The surface that this antibody Fv covered on glutaredoxin from Salipaludibacillus was built largely from loops, with a helix alongside. It offered exposed aromatic and aliphatic side chains for nonpolar contact, and stretches of backbone available for hydrogen bonding. Every structure and binding outcome described here was computed rather than measured.

Target sequence: MESKLIVYTSNGCPYCKQVGEFLEDNHAEFEERNISENKDFFREWKAANAMGTPLTCFGEMQVLGCNEKKLREMIKVSKKKQA

Starting design: VH: EVQLQQSGAELVRPGALVKLSCKASGFSDNFLIIHWVKQRPEQGLELIGWINIEYEDSIYDPKFQDKASITADTSSNTAYLQLSSLTSEDTAVYYCARQRDFSLDYWGQGTTLTVSS VL: DIKMTQSPSSMSASLGESVTITCKASRDIGNLLSWYQQKPWKSPKTLIYYASSLADGVPSRFSGSGSGQDYSLTISSLESDDTATYYCLQMSKGPGTFGSGTKLELK

Folding the sequences together gives this model.
């Protein structure tokens, strides 16, 4: 069972674009889950007790917003498990 | 033209129930998260809870769970705050505010609730 | 809950001066902090979001800074119109938490 990077996004979220670009620039594969477009993704995001988007997840690791240091740490962990 | 329009001032007796409204208009996105915010006279701001108007799904600050009921009418883009078992502690101005990202970027004008014996 | 400690609770300053208001969070909030201005009898107005980003229509003499647990709002070149109460808000973890406010008066 392999964990995947998931980014919860919403419509009109400029920091969601920034996180997406950061992940792409670091060659990290991720699945986008837009909570504005899908009620099941909204429920997943709500269950994480997040106060906004983007919310980046890998397993139990979560990074809220645009924290590049924590995103790099998450990317390193994700690449070890995917290797 | 982006607007959160709140219902008018209320004067009510202790023990009563009141329902306040907040109508959203002019927003380009139908996905709206609306917070309710309480401010007692000469006091600071407290978040009560929030609702997603499209999904009619709400969350409460635990200290307001037994006091407040937050609902919405998706067809009219209106959020509601219902307050029950009113006491003088509920005398306050109540604001609604739209959340964008991690902040509240549009505010209603406020509704004054006075609970008087 | 994340506790927000805002200081000072009140202050007086002269026109043209600069003032700094601080908020300290009880834990790291990752720059998920916003600042609001509230004038008497008015609803709050958003000044700063994401710790340092200026909201639309807000003069550049308002600035936000900080990271981790420690955040500041600086108002430079004070004008009489800046008489207001200022609040911070964290939205890192529910429930969101306001600071207790800083009442600013111009001498």
């Amino acid at each position: 069972m392999e964990s995947k990077l998931i980014v919860y996004t919403s419509n009109g979220c400029p920091y969601c674009k920034q996180v997406g670009e950061f992940l792409e620039d670091n060659h990290a594969e991720f699945e986008e889950r837009n909570i504005s477009e899908n009620k099941d993704f909204f429920r997943e995001w709500k269950a994480a007790n997040a106060m906004g988007t983007p919310l980046t997840c890998f397993g139990e690791m979560q990074v809220l917003g645009c924290n590049e240091k924590k995103l790099r740490e998450m990317i390193k962990v994700s690449k070890k498990k995917q290797a | 033209e982006v607007q959160l329009q709140q219902s008018g001032a209320e004067l009510v007796r202790p023990g009563a129930l009141v329902k306040l409204s907040c109508k959203a208009s002019g927003f380009s996105d139908n996905f709206l998260i609306i917070h309710w915010v309480k401010q007692r006279p000469e006091q600071g701001l407290e978040l009560i809870g929030w609702i997603n108007i499209e999904y009619e799904d709400s969350i409460y600050d635990p200290k307001f769970q037994d006091k407040a009921s937050i609902t919405a009418d998706t067809s009219s883009n209106t959020a509601y705050l219902q307050l029950s078992s009113l006491t003088s502690e509920d005398t306050a101005v109540y604001y609604c505010a739209r959340q964008r990202d991690f902040s509240l970027d549009y505010w209603g004008q406020g509704t004054t609730l006075t609970v008087s014996s | 809950d994340i506790k927000m400690t805002q200081s000072p609770s009140s202050m007086s300053a002269s026109l043209g001066e600069s003032v700094t208001i601080t908020c300290k969070a009880s834990r790291d909030i990752g720059n998920l902090l916003s600042w609001y201005q509230q004038k008497p009898w008015k609803s709050p107005k958003t000044l700063i979001y994401y710790a340092s980003s200026l909201a639309d229509g807000v003069p550049s003499r308002f600035s936000g800074s900080g990271s981790g647990q420690d955040y500041s709002l600086t108002i430079s070149s004070l004008e009489s119109d800046d008489t207001a109460t200022y609040y911070c808000l964290q939205m890192s973890k529910g429930p969101g938490t306001f600071g207790s406010g800083t009442k600013l008066e111009l001498k």

Binder residues carry the prefix VH or VL, and residues without a prefix belong to the target. Numbering runs sequentially along each chain. Each variant was made from the reference, meaning the best design so far, and compared with it.

The predicted consequence of VH F102M/VL Y50W was greatly weakened binding. VH F102, in CDR-H3, had rested against M51, G52, T53, L64 and G65, whereas methionine reached only G52 and L64. In CDR-L2, tryptophan stayed against Y15 but lost the tyrosine's hydrogen bond to the C66 backbone. A flat ring may cover these glycine-containing loops better than a flexible chain, though either replacement could have caused the loss.

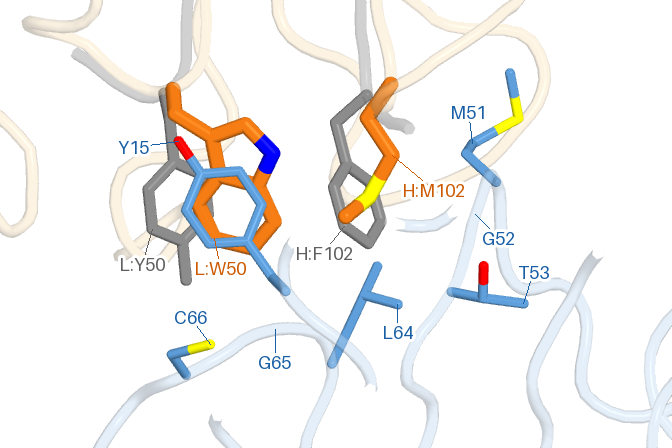
VH F102M/VL Y50W near Y15, M51, G52, L64 and C66, with old side chains gray, new ones orange and target residues blue. In every panel, a dashed line is a polar contact in that particular model; the text goes by what most predictions agree on, which may be fewer bonds.

Introducing VH I33Q/VH E54I/VL Y50L left the predicted affinity about the same. Glutamine only grazed W45, where VH I33 had been seated, and VH I54 gave up a faint contact with S36. Leucine kept Y15 without bonding to C66, while VH N30 gained a hydrogen bond to N11. Either the lost contacts mattered little or the gain offset them. The starting design remained the reference.

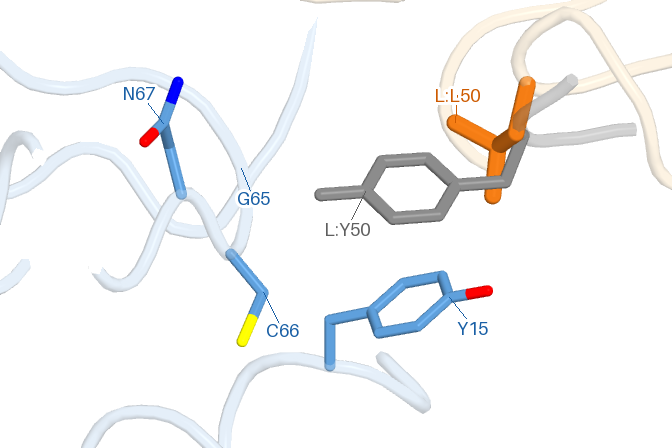
VL Y50L beside Y15, G65, C66 and N67.

With VH E54K/VL G94N adopted, the target was expected to be held more tightly. The lysine in CDR-H2 formed a hydrogen bond to the S36 backbone. In CDR-L3, where glycine had scarcely met the target, asparagine bonded to N49 and the A50 backbone and lay against M51. Both new side chains can donate hydrogen bonds, which plausibly suited these loops, although their contributions were not separated. This variant became the reference.

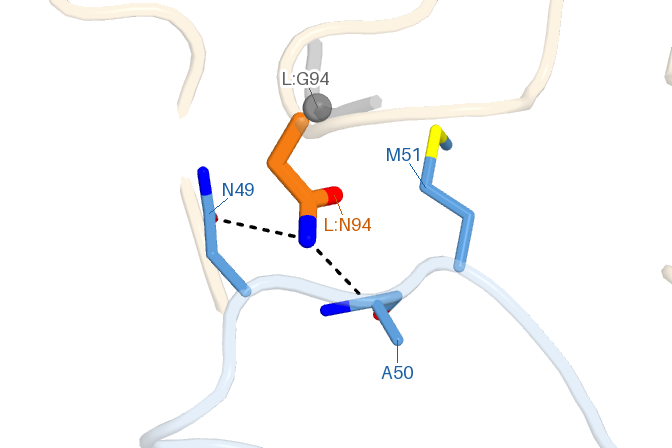
VL G94N beside N49, A50 and M51.

For VH Y55I/VL N94H, the computed consequence was much weaker binding. Isoleucine still met K39 and F42 on the helix, but could not reproduce the tyrosine's hydrogen bonds to the I35 and S36 backbone, and VH K54 lost its bond to S36 too. Histidine retained M51 without bonding to N49 or A50. Loosening separate parts of the interface together may explain the size of the drop.

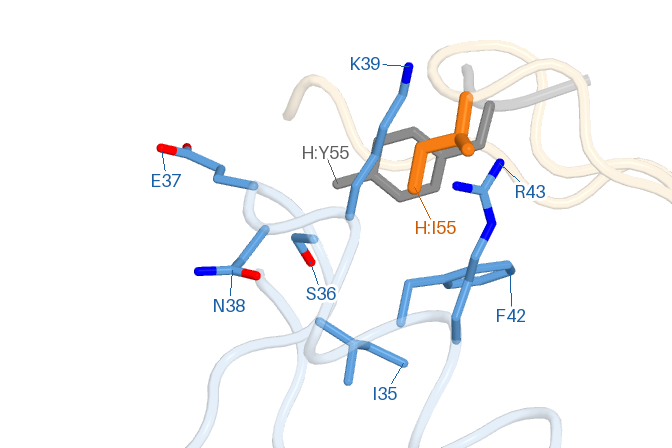
VH Y55I among I35, S36, K39 and F42.

Putting VH F31R/VH D57A into the binder sharply decreased its predicted affinity. VH F31, in CDR-H1, had nestled against I35, S36 and F42, while VH D57 had touched F42 and formed a salt bridge with K46. The variant could not be placed reliably on the target, so its contacts were unknown. Putting a charge into a largely nonpolar patch and removing a charge pair were both plausible costs.

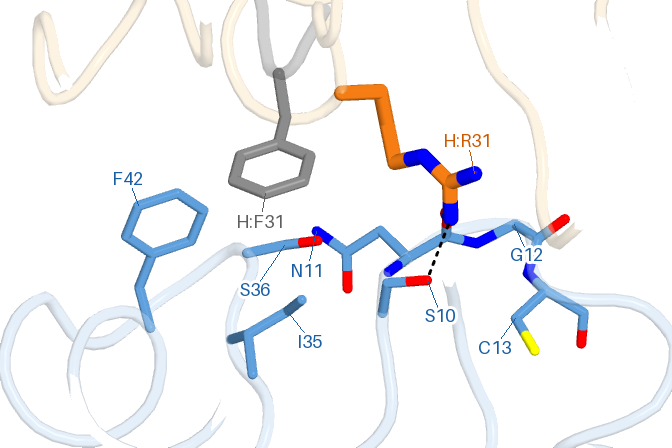
VH F31R near N11, I35, S36 and F42.

Were VH Y55F/VL N94D adopted, the predicted hold on the target would be weaker. Phenylalanine kept a ring against K39 and F42 but lacked the hydroxyl that had bonded to I35 and S36. Aspartate stayed on M51 and lost the bonds to N49 and A50, probably because it has asparagine's shape without its donor group. This pair alone could not show which loss mattered.

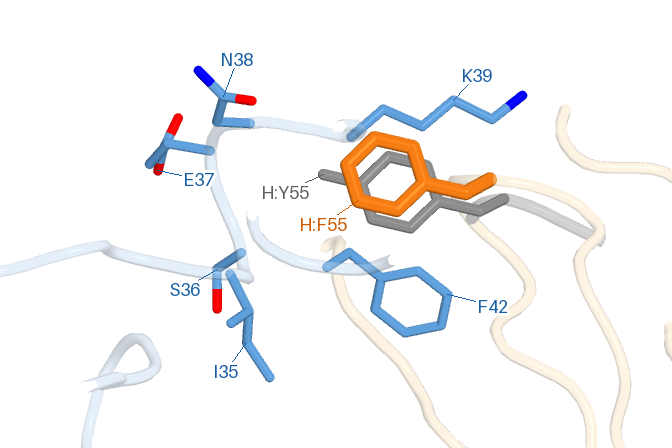
VH Y55F among I35, S36, N38, K39 and F42.

The modelled result of VH D101L/VL Y50F/VL P95F was a large loss of binding. Leucine added P14 to the aspartate's contact with Y15, VL F50 lost the bond to C66, and VL F95 only brushed M51, as proline had. Next door, however, VL N94 lost its bond to N49 and its contact with M51. Removing the rigid proline may have reshaped CDR-L3, although the other replacements could also have contributed.

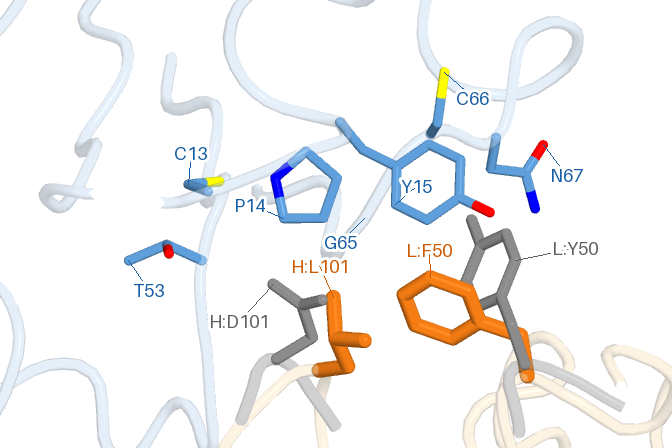
VH D101L/VL Y50F near P14, Y15 and C66.

Introducing VH F102W/VL D28I lowered the computed affinity. The larger ring reached Y15 and P54 but gave up M51 and L64. In CDR-L1, isoleucine abolished the salt bridge from VL D28 to K70 and found no lasting contact of its own. The shifted ring, the missing charge pair or both could have been responsible.

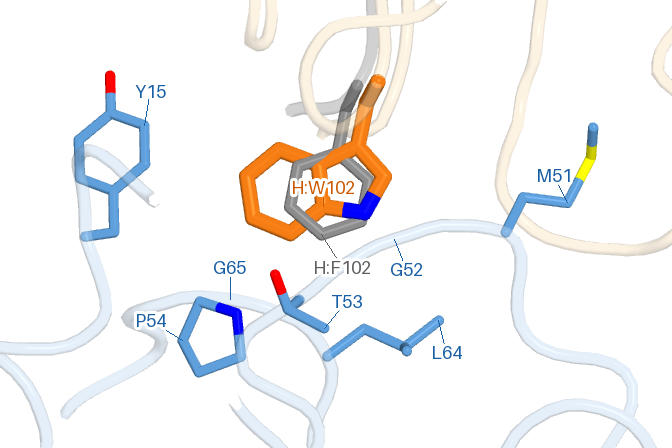
VH F102W among Y15, M51, G52, T53, P54 and L64.

With VH N52G/VH K54L/VL D28W in place, the target was predicted to be held far more weakly. Glycine removed the asparagine's contact with F42, and leucine could not donate the lysine's hydrogen bond to S36. Tryptophan lay against K70, but without a salt bridge. Each replacement removed an interaction, so the damage may have been cumulative.

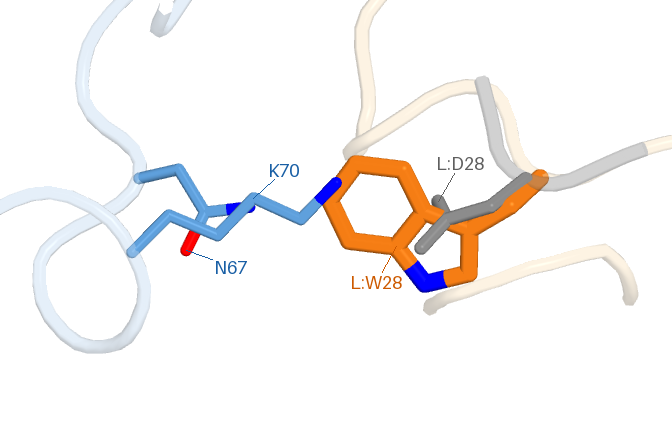
VL D28W beside N67 and K70.

The expected consequence of VL K93G/VL N94G was weakened binding. VL K93 had made only glancing contacts with N49 and M51. VL G94 bonded to N49 through its own backbone, but the asparagine's interactions with A50 and M51 were gone. That loss was a likely cause, and adjacent glycines may also have made the loop too flexible.

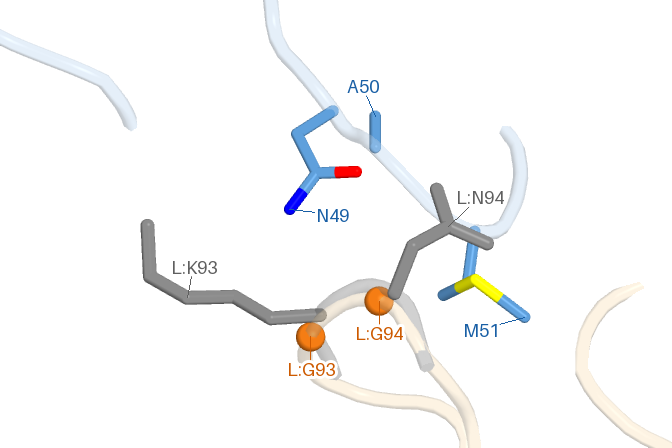
VL K93G/VL N94G beside N49, A50 and M51.

Bringing VH W50G/VH S58R into the binder decreased its modelled affinity. The tryptophan had covered F42 and W45, and glycine left nothing in its place. Arginine preserved the serine's hydrogen bond to K46, which came from the binder's backbone. Contacts also shifted elsewhere, including loss of the bond from VL N94 to N49, but the missing aromatic surface was the simplest explanation.

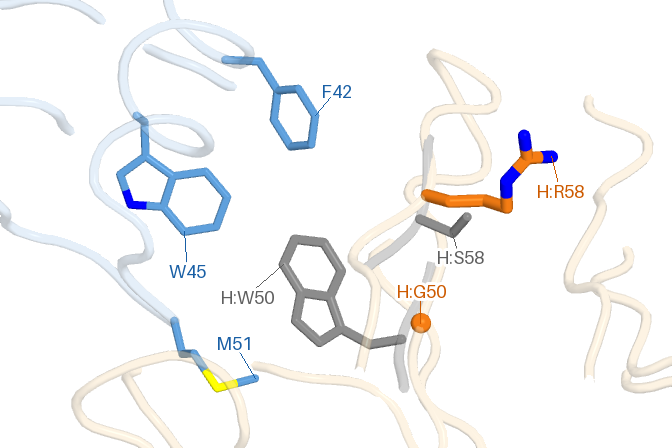
VH W50G/VH S58R with F42, W45 and M51.

Were VH Y55F/VL Y50T adopted, the target would be held about equally tightly in the prediction. Phenylalanine stayed against K39 and F42, and threonine against Y15. The tyrosines' bonds to I35, S36 and C66 disappeared, while VL N94 gained a backbone-to-backbone bond with N49. Those tyrosine hydroxyls thus seemed dispensable, which pointed to VL N94D as the likelier cost in the earlier pairing with VH Y55F. The reference was unchanged.

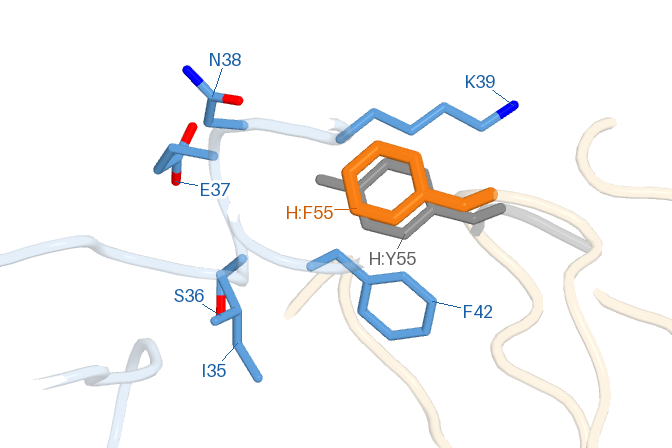
VH Y55F near I35, S36, K39 and F42.

The predicted consequence of VH N52A/VH D101G/VL G30Q was strengthened binding. Alanine kept the F42 contact that glycine at that position had lost. VH G101 gave up the aspartate's firm contact with Y15, but its neighbours settled in, VH R100 against P14 and VH F102 against Y15. In CDR-L1, glutamine reached the L64 backbone with a hydrogen bond, where glycine had merely skimmed N67. A more adaptable CDR-H3 and this longer reach may both have helped. All three replacements were carried into the new reference.

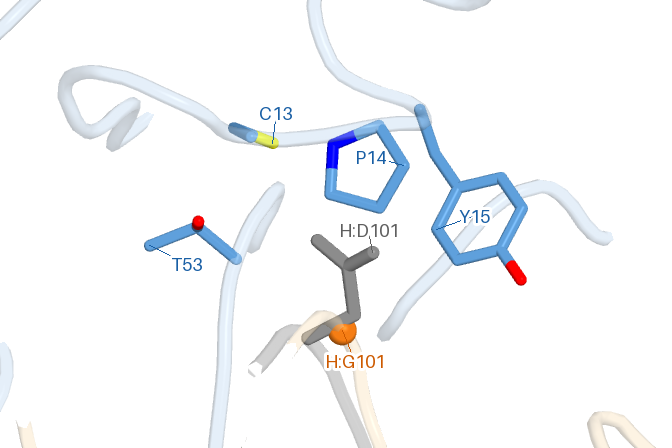
VH D101G near C13, P14, Y15 and T53.

Introducing VL L32F/VL N94D reduced the expected affinity. Phenylalanine added G65 to the leucine's contact with L64, but the salt bridge from VL D28 to K70 and the bond from VL Y50 to C66 were lost, perhaps through crowding. Aspartate kept M51 and a backbone-to-backbone bond with N49, yet lost the asparagine's other bonds to N49 and A50. This again suggested a need for a side-chain donor there.

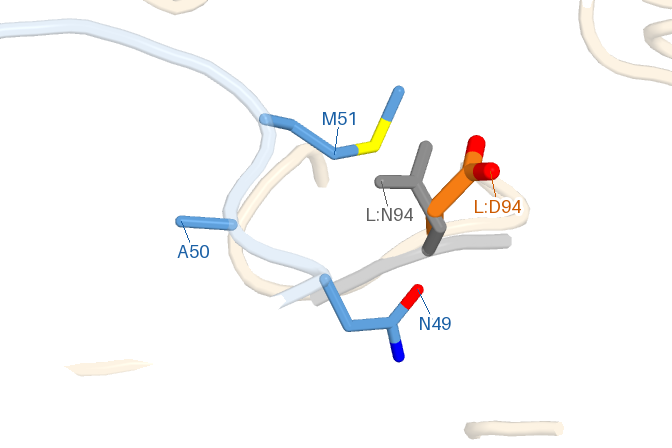
VL N94D beside N49, A50 and M51.

With VH Q99N/VH R100K adopted, the computed hold on the target was about as tight as before. The shorter amide still bonded to the M51 backbone. Lysine lost the arginine's contact with P14, and VH F102 left Y15, while VH I33 gained W45 and VL Q30 gained N67 and K70. These conservative replacements seemed to redistribute contacts without net benefit, and the reference stood.

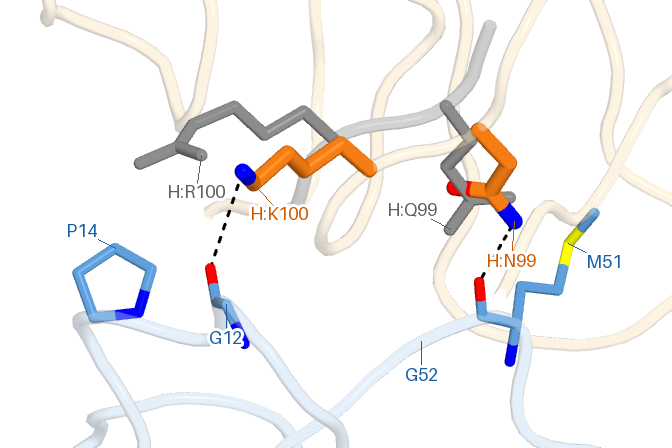
VH Q99N/VH R100K near G12, P14, M51 and G52.

For VH Q99N/VL L32A, the modelled consequence was stronger binding. Asparagine again kept the bond to M51. Alanine largely withdrew from L64, but VL Q30 now lay against that residue and bonded to the Q62 backbone. Elsewhere, VH I33 gained W45 and VH F102 left Y15. Because VH Q99N had brought no gain in its previous pairing, room made for VL Q30 was a reasonable explanation, though VL L32A was never tested alone. This variant became the reference.

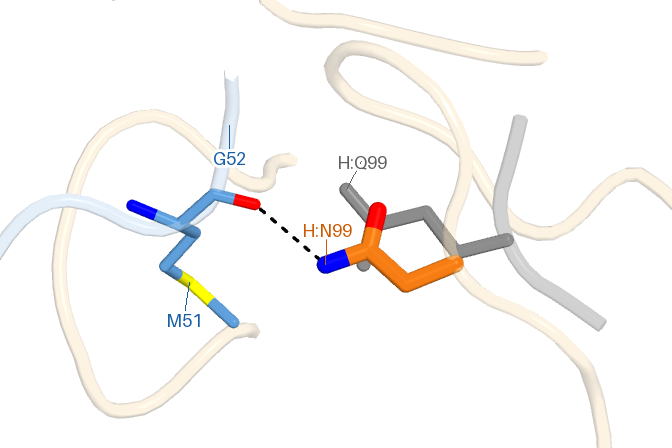
VH Q99N beside M51 and G52.

Introducing VH R100L/VL N31G left the predicted affinity essentially unchanged. Leucine lay against G12 and P14 without the arginine's bond to the G12 backbone, and glycine removed a marginal contact with N67. VH N99 also lost its bond to M51, VL Y49 its contact with Y15, and VL Y50 its packing against C66. The contacts did not explain why these losses cost so little. Neither replacement was kept.

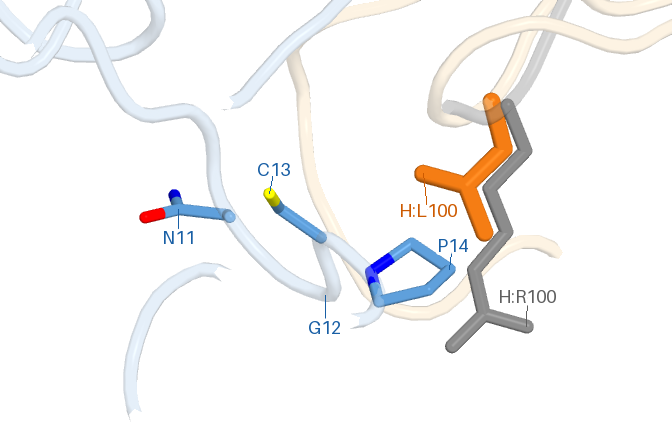
VH R100L near N11, G12, C13 and P14.

The best design overall therefore carried VH N52A/E54K/Q99N/D101G and VL G30Q/L32A/G94N. It was predicted to bind far better than the starting design, and its interface was modelled with confidence.

Final design: VH: EVQLQQSGAELVRPGALVKLSCKASGFSDNFLIIHWVKQRPEQGLELIGWIAIKYEDSIYDPKFQDKASITADTSSNTAYLQLSSLTSEDTAVYYCARNRGFSLDYWGQGTTLTVSS VL: DIKMTQSPSSMSASLGESVTITCKASRDIQNALSWYQQKPWKSPKTLIYYASSLADGVPSRFSGSGSGQDYSLTISSLESDDTATYYCLQMSKNPGTFGSGTKLELK

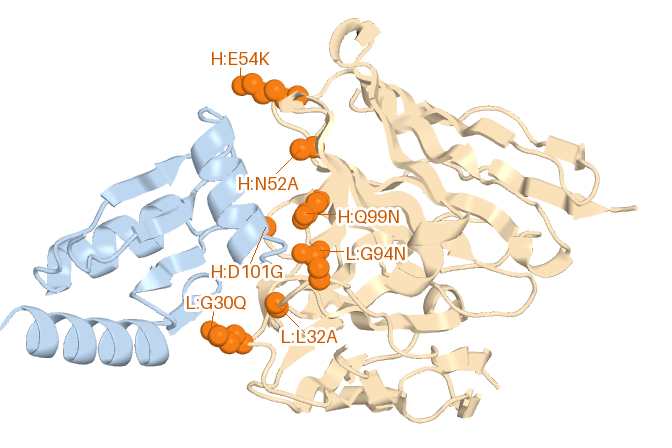
The whole final complex, with the target pale blue, the binder pale orange and side chains that differ from the start as orange spheres.

Taken together, the predictions favored aromatic cover over the target's nonpolar patches, surrounded by hydrogen bonds to its backbone. VH F31, VH W50 and VH Y55 gathered around F42, with the tryptophan also meeting W45, while VH F102 lay across G52, T53 and L64. Variants that removed these rings or enlarged VH F102 fared worse, though always alongside another replacement. At VH position 55, the ring appeared to matter more than the hydroxyl.

Around this core, the predictions favored hydrogen-bond donors: VL N94 for N49 and A50, VH K54 for S36, VL Q30 for Q62 and L64, and either amide at VH position 99 for M51. They also favored keeping the acidic VH D57 and VL D28 opposite K46 and K70. Small residues suited VH positions 52 and 101 and VL position 32, with alanine the smallest that still reached F42 from VH position 52. There was more latitude at VH position 100, which accepted lysine or leucine, and at VL position 50, which accepted leucine or threonine, although variants with tryptophan or phenylalanine at the latter did poorly. The changes to avoid, on this computed evidence, were stripping the aromatic core, breaking the salt bridges, adding bulk at VL position 32, and replacing VL N94 or disturbing the loop that presented it.